The binder covered a largely helical surface of an HTH hxlR-type domain-containing protein from Clostridia, where leucines and aromatic side chains lay beside several acidic residues. The starting design, a 66-residue minibinder, met this surface mainly through its first helix. All structures and effects described here are computed predictions that have not been verified by measurement.

Target sequence: MDTKNKKVKEATCEIEVTFGVIGGKWKPIILWLLGELDTLRFGQLQHLIPDITHRILTKQLRELEEDKLIERKVYPEVPPKVEYSITPNGKEIIPILEMMCDWAYKNNYFGYELKYNLCEENIKDALMLHNNSDQ

Starting binder sequence: MSDEEVYARLTLRIARRDHRWLSWRYQELLAAGKEDEAEVVRREMEALAEIIEAALEKLAEIRAAQ

The two are predicted to dock like this:
Amino acid sequence: MDTKNKKVKEATCEIEVTFGVIGGKWKPIILWLLGELDTLRFGQLQHLIPDITHRILTKQLRELEEDKLIERKVYPEVPPKVEYSITPNGKEIIPILEMMCDWAYKNNYFGYELKYNLCEENIKDALMLHNNSDQ
Amino acid sequence: MSDEEVYARLTLRIARRDHRWLSWRYQELLAAGKEDEAEVVRREMEALAEIIEAALEKLAEIRAAQ
């Protein structure tokens, strides 16, 4: 008989909790996008983050849902429409993420070069391929 | 939400953020007496302002069509 009880996660302090929940390369980006747009389909998220694989995006979304920062809605149609929306708790982190970005900017990105900028050119290419060619 | 609206909203958000960041950098460069560098930033801010206006016009068109 399989037990479904989760272990209680342990952390040294509140900072570790925060990074454990929203840390990593992808979760802050996903949260930031959903904070601006509120609700997106899987394919829209993947196109907005072209370096992310389907497998990684699936995992990241499941973890964010488990932490109640996003919710997943399945609409009964053929084929089913699946949407991801940011929750009120998820929205609360967005101003903090923006402060983190401001801090990086003020420090000249600590010498990092931003290879993937969510500027209009990259977003347009990722999104408009579907709209312009398939319609 | 259409991909067109997604693109326009993200463009507006990023352009406004970048404009705010460049405005802060511009003031810092002026305060440091780096006038040539400040002028480069000012021209970049003007380009972003045009992008912001275009994105706002696009969103207004999308809203009117709904």
């Amino acid at each position: 008989m399989d037990t479904k009880n989760k272990k209680v996660k342990e952390a040294t302090c509140e900072i570790e909790v925060t990074f454990g929940v929203i840390g990593g390369k992808w979760k802050p980006i996903i949260l930031w996008l959903l904070g601006e747009l509120d609700t997106l389909r899987f394919g829209q998220l993947q196109h907005l983050i072209p370096d992310i694989t389907h497998r990684i995006l699936t995992k990241q979304l499941r973890e964010l849902e488990e932490d109640k920062l996003i919710e997943r809605k399945v609409y009964p149609e053929v084929p089913p429409k699946v949407e991801y929306s940011i929750t009120p708790n998820g929205k609360e982190i967005i101003p903090i993420l923006e402060m983190m970005c401001d801090w990086a900017y003020k420090n000249n990105y600590f010498g990092y070069e931003l290879k993937y900028n969510l500027c209009e050119e990259n977003i347009k290419d990722a999104l408009m391929l579907h709209n312009n060619s398939d319609q | 939400m259409s991909d067109e609206e997604v693109y326009a909203r993200l463009t507006l958000r990023i352009a406004r953020r970048d404009h705010r960041w460049l405005s802060w950098r511009y003031q810092e460069l002026l305060a440091a007496g780096k006038e040539d560098e400040a002028e480069v930033v000012r021209r970049e801010m003007e380009a972003l302002a045009e992008i912001i206006e275009a994105a706002l016009e696009k969103l207004a068109e999308i809203r009117a069509a709904q």

Grafting V6I onto the starting design was predicted to improve its grip on the target. This first-helix residue kept target L37 and exchanged target L127 for L48, suggesting that the longer branched side chain fitted these leucines better. The candidate became the parent sequence.

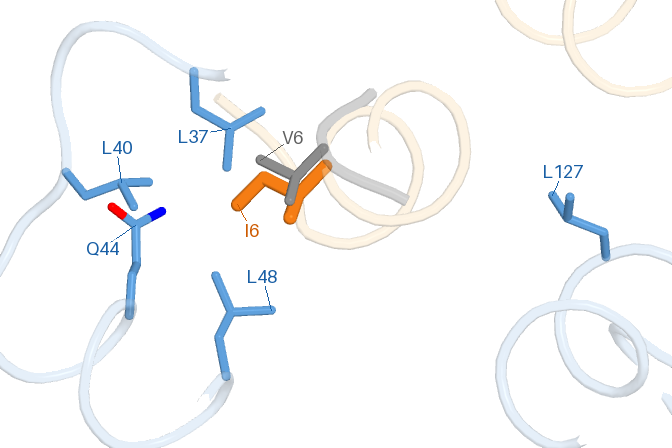
V6I with target L37, L40, Q44, L48 and L127; the old side chain is gray, the new one orange and target residues blue. Only one of the repeated predictions is pictured each time, with dashes for its possible hydrogen bonds; the text follows the consensus of the predictions, so the two can differ.

For the A8K/L10F/R13M/R17M candidate, predicted binding deteriorated sharply, and no reliable pose emerged. Binder L10 had nestled against target W32, L33, E36 and L37, while binder R13 had paired with target E36 and E98. Crowding and lost charge were plausible causes, although neither was isolated.

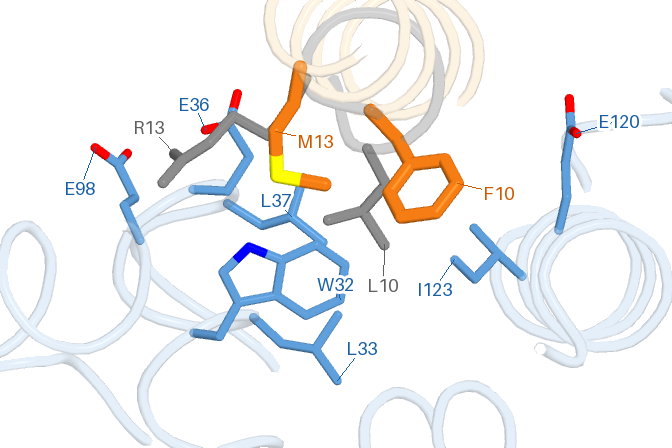
L10F and R13M with target W32, L33, E36, L37 and E98.

Following R9L/T11I, computed affinity decreased relative to the parent sequence. Binder position 9 still touched target L37, and position 11 went from grazing target I123 to resting on I123 and L127. The added hydrophobic contact left the decline unexplained.

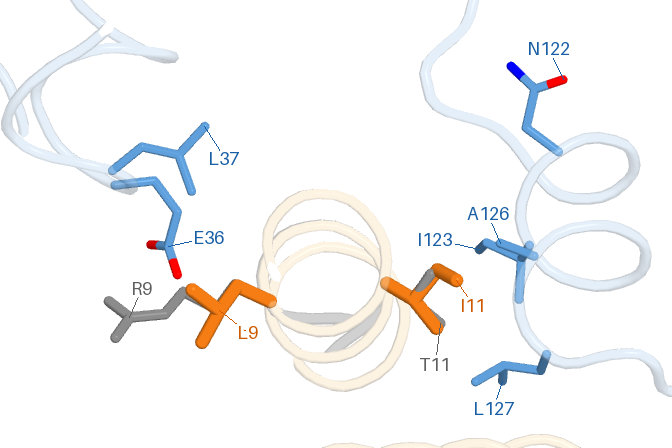
R9L and T11I with target L37, I123 and L127.

The modelled effect of R13K/I14L/R20Y/E35D on binding was detrimental. Binder K13 preserved the arginine's salt bridges, L14 met target W32, L118 and I123, and binder D35 stayed outside the interface. Binder Y20 lost the salt bridge to target D102, and nearby binder W21 and W24 also lost contacts, possibly because the charge had steadied this region.

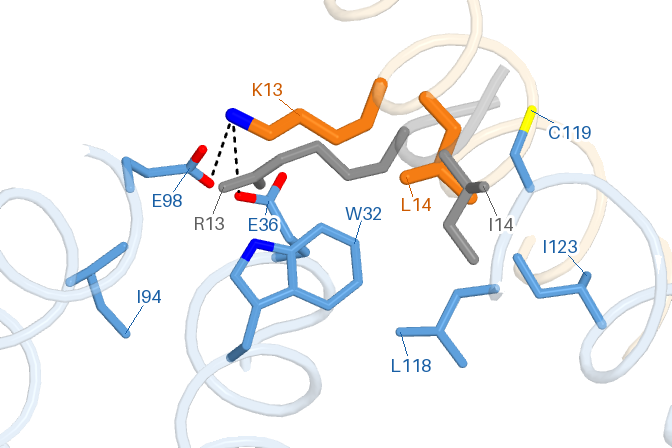
R13K and I14L with target W32, E36, E98, L118 and I123.

Under L10F/D18H/L22G/W24F, predicted binding was worse. The pose shifted, with binder position 10 leaving target W32, L33 and E36, and position 24 leaving target D102. Binder H18 and G22 made no lasting contact. Phenylalanine may have been too bulky for the leucine's site.

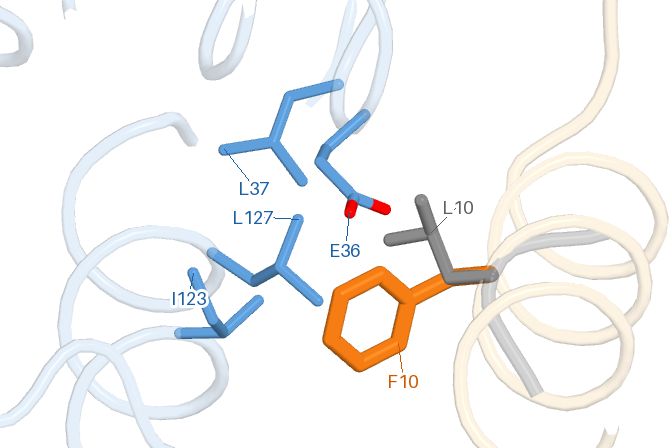
L10F with target E36, L37, I123 and L127, the old binder superimposed on the new pose.

Taking on I6Y/Y7Q/D18V/W21Y was expected to cause a large loss of binding, and the binder could not be placed with confidence. Binder I6 had contacted target leucines, while binder W21 had lain against target C101, D102 and Y105, hydrogen bonding to the latter two. Tyrosine may have fitted either site poorly.

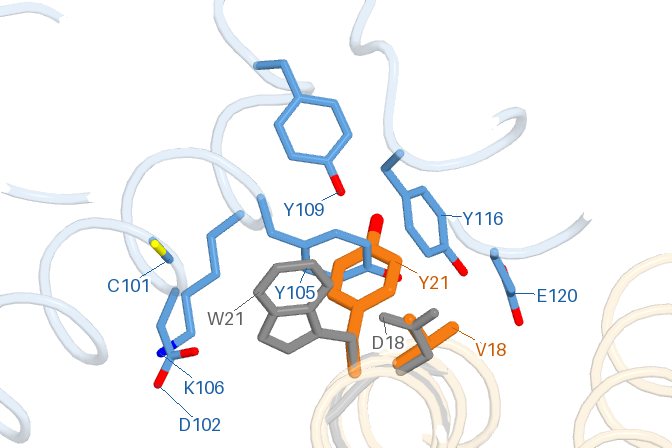
W21Y and D18V with target C101, D102, Y105 and Y116, the variant superimposed on the earlier pose.

Adding R13K/R20K to the parent sequence tightened its modelled grip. Binder K13 retained packing with target W32 and E36 and the salt bridge to E98, though not that to E36. Binder K20 still paired with target D102, and binder I14 gained target C119. Lysine thus maintained charge complementarity, although its advantage was unclear. Both mutations were carried forward.

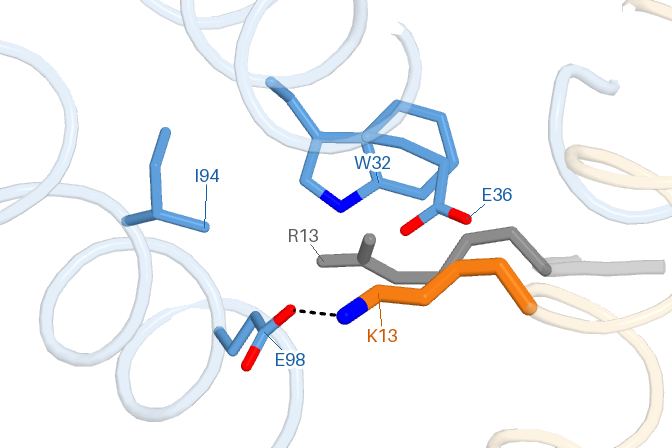
R13K with target W32, E36, I94 and E98.

For D3E/I6V/I14A/L22G, binding was predicted to deteriorate. Binder position 3 traded a like-charge approach to target D134 for a hydrogen bond with H130. However, binder V6 gave up target L48, and alanine at position 14 lost target W32, L118, C119 and I123. The reduced hydrophobic packing probably outweighed the polar gain.

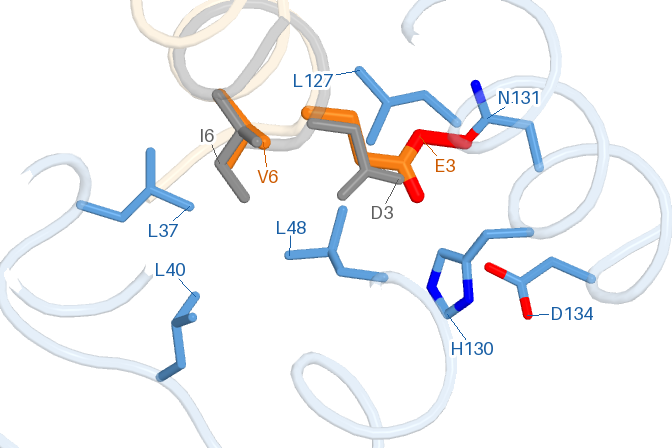
I6V and D3E with target L37, L48, L127, H130 and D134.

Computed affinity following I14M was roughly maintained, and the parent sequence was kept. Methionine only brushed target W32 and I123, while binder Y7 gained contact with target I123. The isoleucine's close packing therefore appeared dispensable.

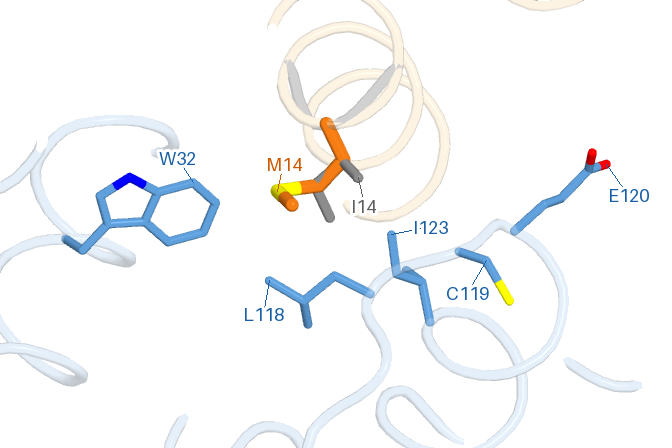
I14M with target W32, L118, C119 and I123.

The predicted effect of Y7K/D18Y/L22G/M45R was favorable. Binder K7 contacted target E120 in place of L127, and binder Y18 reached target Y116 and L127, where aspartate had merely skimmed C119. The pose shifted, bringing the binder's second-helix E44 and L48 against target L127 and A126, respectively. Binder G22 and R45 made little or no contact. An aromatic ring plausibly suited this nonpolar patch better than a carboxylate, but was not tested alone. This candidate became the parent sequence.

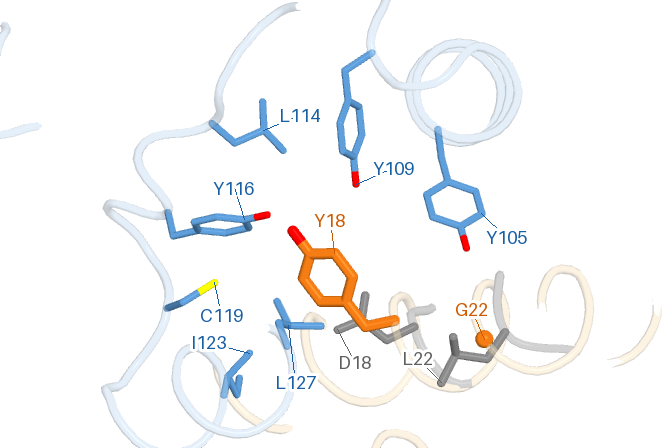
D18Y and L22G with target Y105, Y116, C119 and L127.

Under L10I/K13R/Y18T/E44L, modelled binding was far worse. Binder position 10 left the cluster around target W32 and L37 for L118, position 13 lost its salt bridge to target E98, and position 18 lost target Y116. Binder position 44 moved from target L127 to L129 and H130. Several anchors thus appeared to be disturbed together.

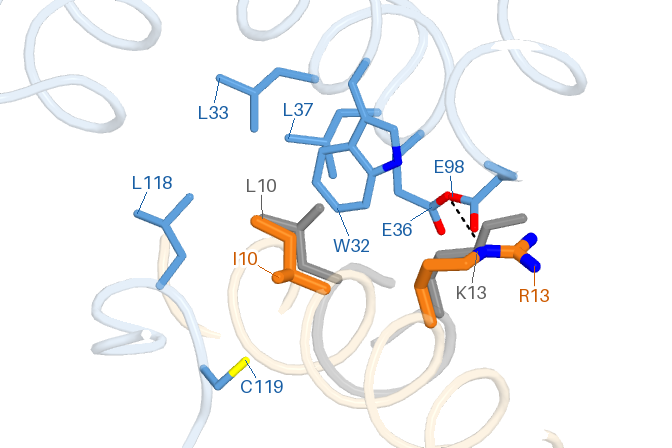
L10I and K13R with target W32, E36, L37, E98 and L118.

Adopting R9F/E44I was predicted to bring a large loss of binding. Binder F9 added target E36 to its L37 contact, and binder I44 met target L129 instead of L127. Binder K13 lost target W32 and switched its salt bridge from E98 to E36, suggesting that the new hydrophobic contacts came at the expense of existing ones.

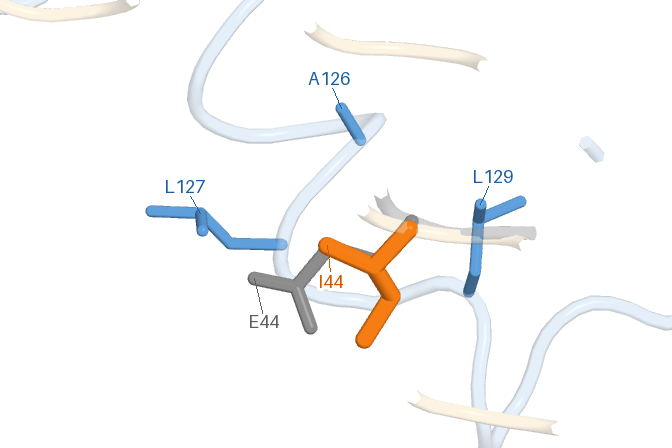
E44I with target A126, L127 and L129.

Grafting V40Y/I51H onto the parent sequence loosened its predicted grip. On the second helix, Y40 gained a hydrogen bond to target S133, whereas binder H51 kept target I123 but lost N122. Binder I14 also separated from target L118 and I123. New polar contacts apparently did not repay the lost packing.

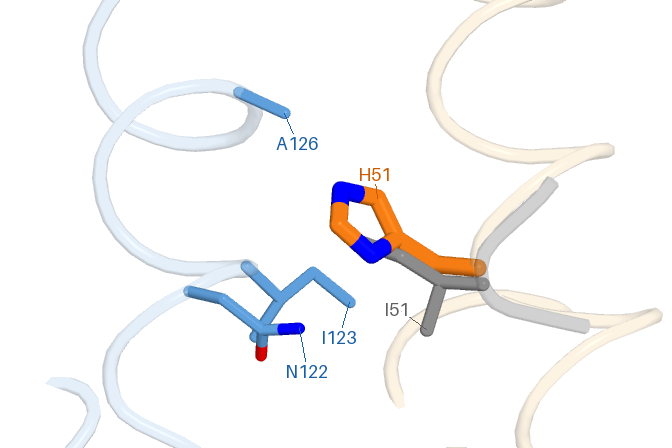
I51H with target N122, I123 and A126.

For I6L/R25M/R43V/E44L, computed binding deteriorated greatly, leaving no dependable pose. Binder I6 had fitted among target L37, L40 and L48, and binder E44 had touched target L127. The replaced arginines had made little or no contact, so positions 6 and 44 were the likelier causes.

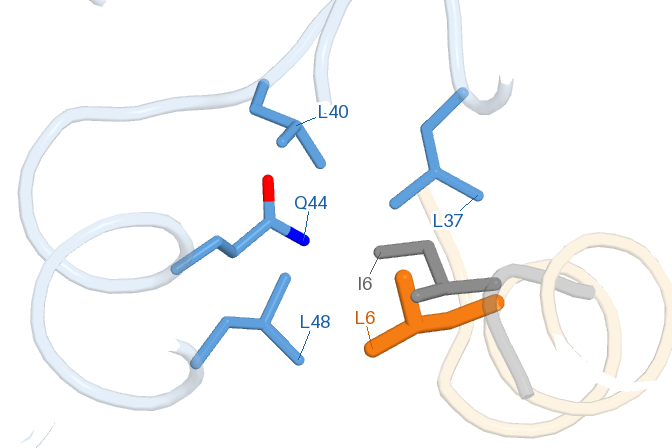
I6L with target L37, L40, Q44 and L48.

Predicted affinity following I14Q/R25K stayed about level, and the parent sequence was retained. Binder Q14 contacted target C119 rather than L118 and I123, while binder K25 only grazed target Y105 and N108. Position 14 seemed to tolerate even a polar side chain.

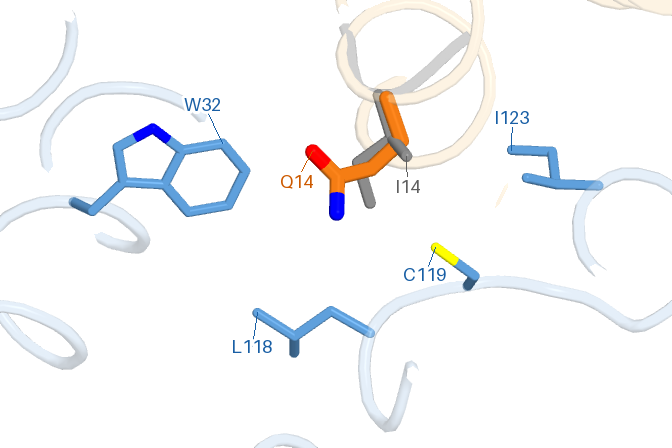
I14Q with target W32, L118, C119 and I123.

The modelled effect of M1Y/I14V/R43V/E44F was strongly detrimental. Binder Y1 preserved the methionine's contacts, and V43 remained off the interface. Position 14 moved from target L118 and I123 to Y116 and C119, and position 44 from target L127 to A126 and H130. Binder W24 lost target Y105, hinting at disruption well beyond the mutated sites.

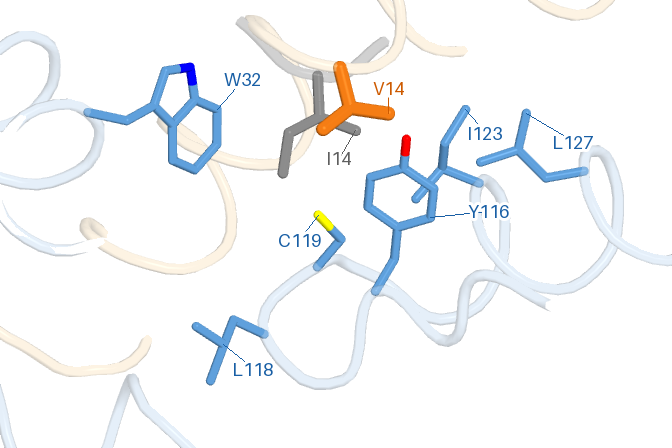
I14V with target Y116, L118, C119 and I123.

Under I14L/R16Q/E35D/D36E, predicted binding was better. Binder L14 kept target L118 and exchanged I123 for W32 and C119, while the other mutated residues made no stable contact. Binder K13 regained its salt bridge to target E36, and binder Y18 and W21 added target C119 and Y109, respectively. Leucine may have seated the helix better, a benefit perhaps masked earlier by R20Y. All four mutations were carried forward.

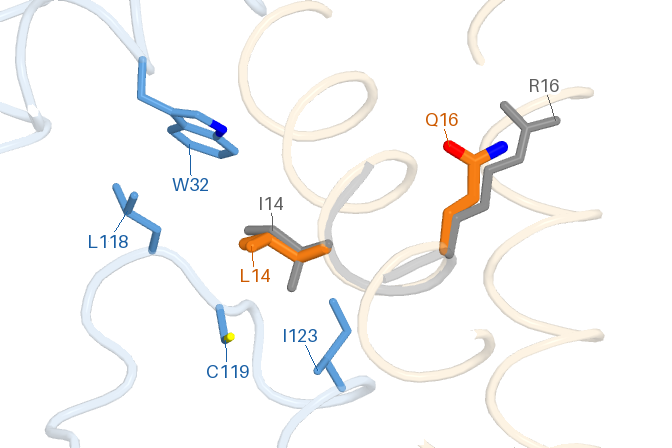
I14L and R16Q with target W32, L118, C119 and I123.

Introducing W24E was expected to cause a severe loss of binding. The tryptophan had lain across target D102, Y105 and K106, whereas glutamate held no lasting contact. This single mutation probably removed an important packing surface, and its negative charge may also have been repelled by target D102. It was not retained.

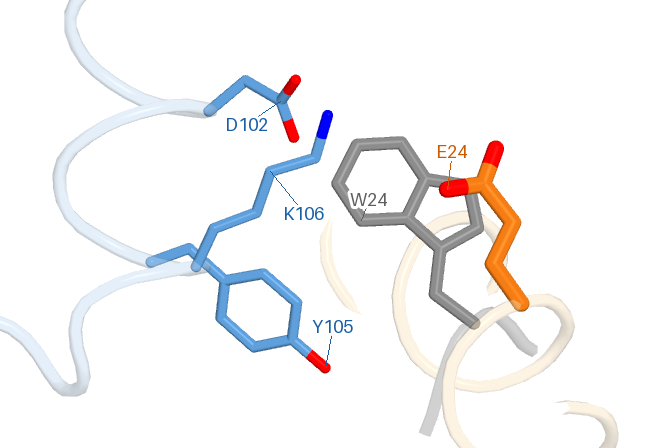
W24E with target D102, Y105 and K106.

The best design overall carried V6I/Y7K/R13K/I14L/R16Q/D18Y/R20K/L22G/E35D/D36E/M45R. It had a confidently modelled interface and was predicted to bind far better than the starting design.

Final binder sequence: MSDEEIKARLTLKLAQRYHKWGSWRYQELLAAGKDEEAEVVRREREALAEIIEAALEKLAEIRAAQ

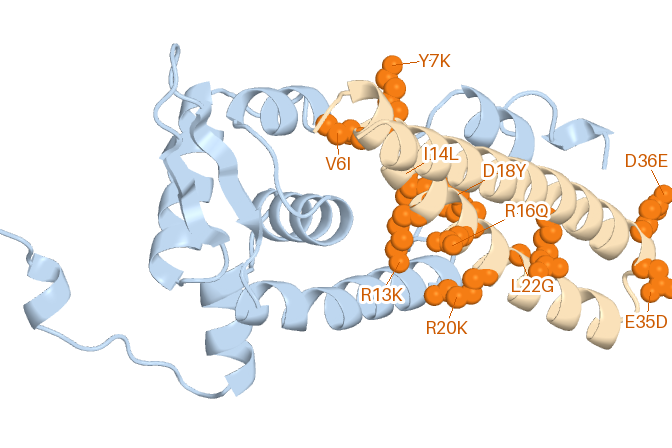
The final complex, with the target pale blue, the binder pale orange and side chains differing from the start as orange spheres.

Overall, the predictions favored a first helix that matched the target's alternating nonpolar and acidic patches. Binder I6 and L10 supplied aliphatic packing to the leucine-rich area around target L37. Positive side chains at binder positions 13, 17 and 20 paired with the target's acidic E36, E98 and D102, with lysines jointly preferred at 13 and 20. Binder Y18 covered target Y116 and L127, and binder W21 and W24 gripped the region around target D102 and Y105, W24 having the most direct support. Position 14 was more permissive, with leucine in the best design, while binder A47, L48 and I51 added nonpolar contact around target I123 and A126.

The predictions disfavored glutamate at binder position 24. They also disfavored candidates that replaced binder L10 or W21, removed positive charge at positions 9, 13, 17 or 20, or made position 44 hydrophobic, although these changes always came with other mutations. New peripheral contacts were generally a poor exchange for the packing and charge pairing along the first helix.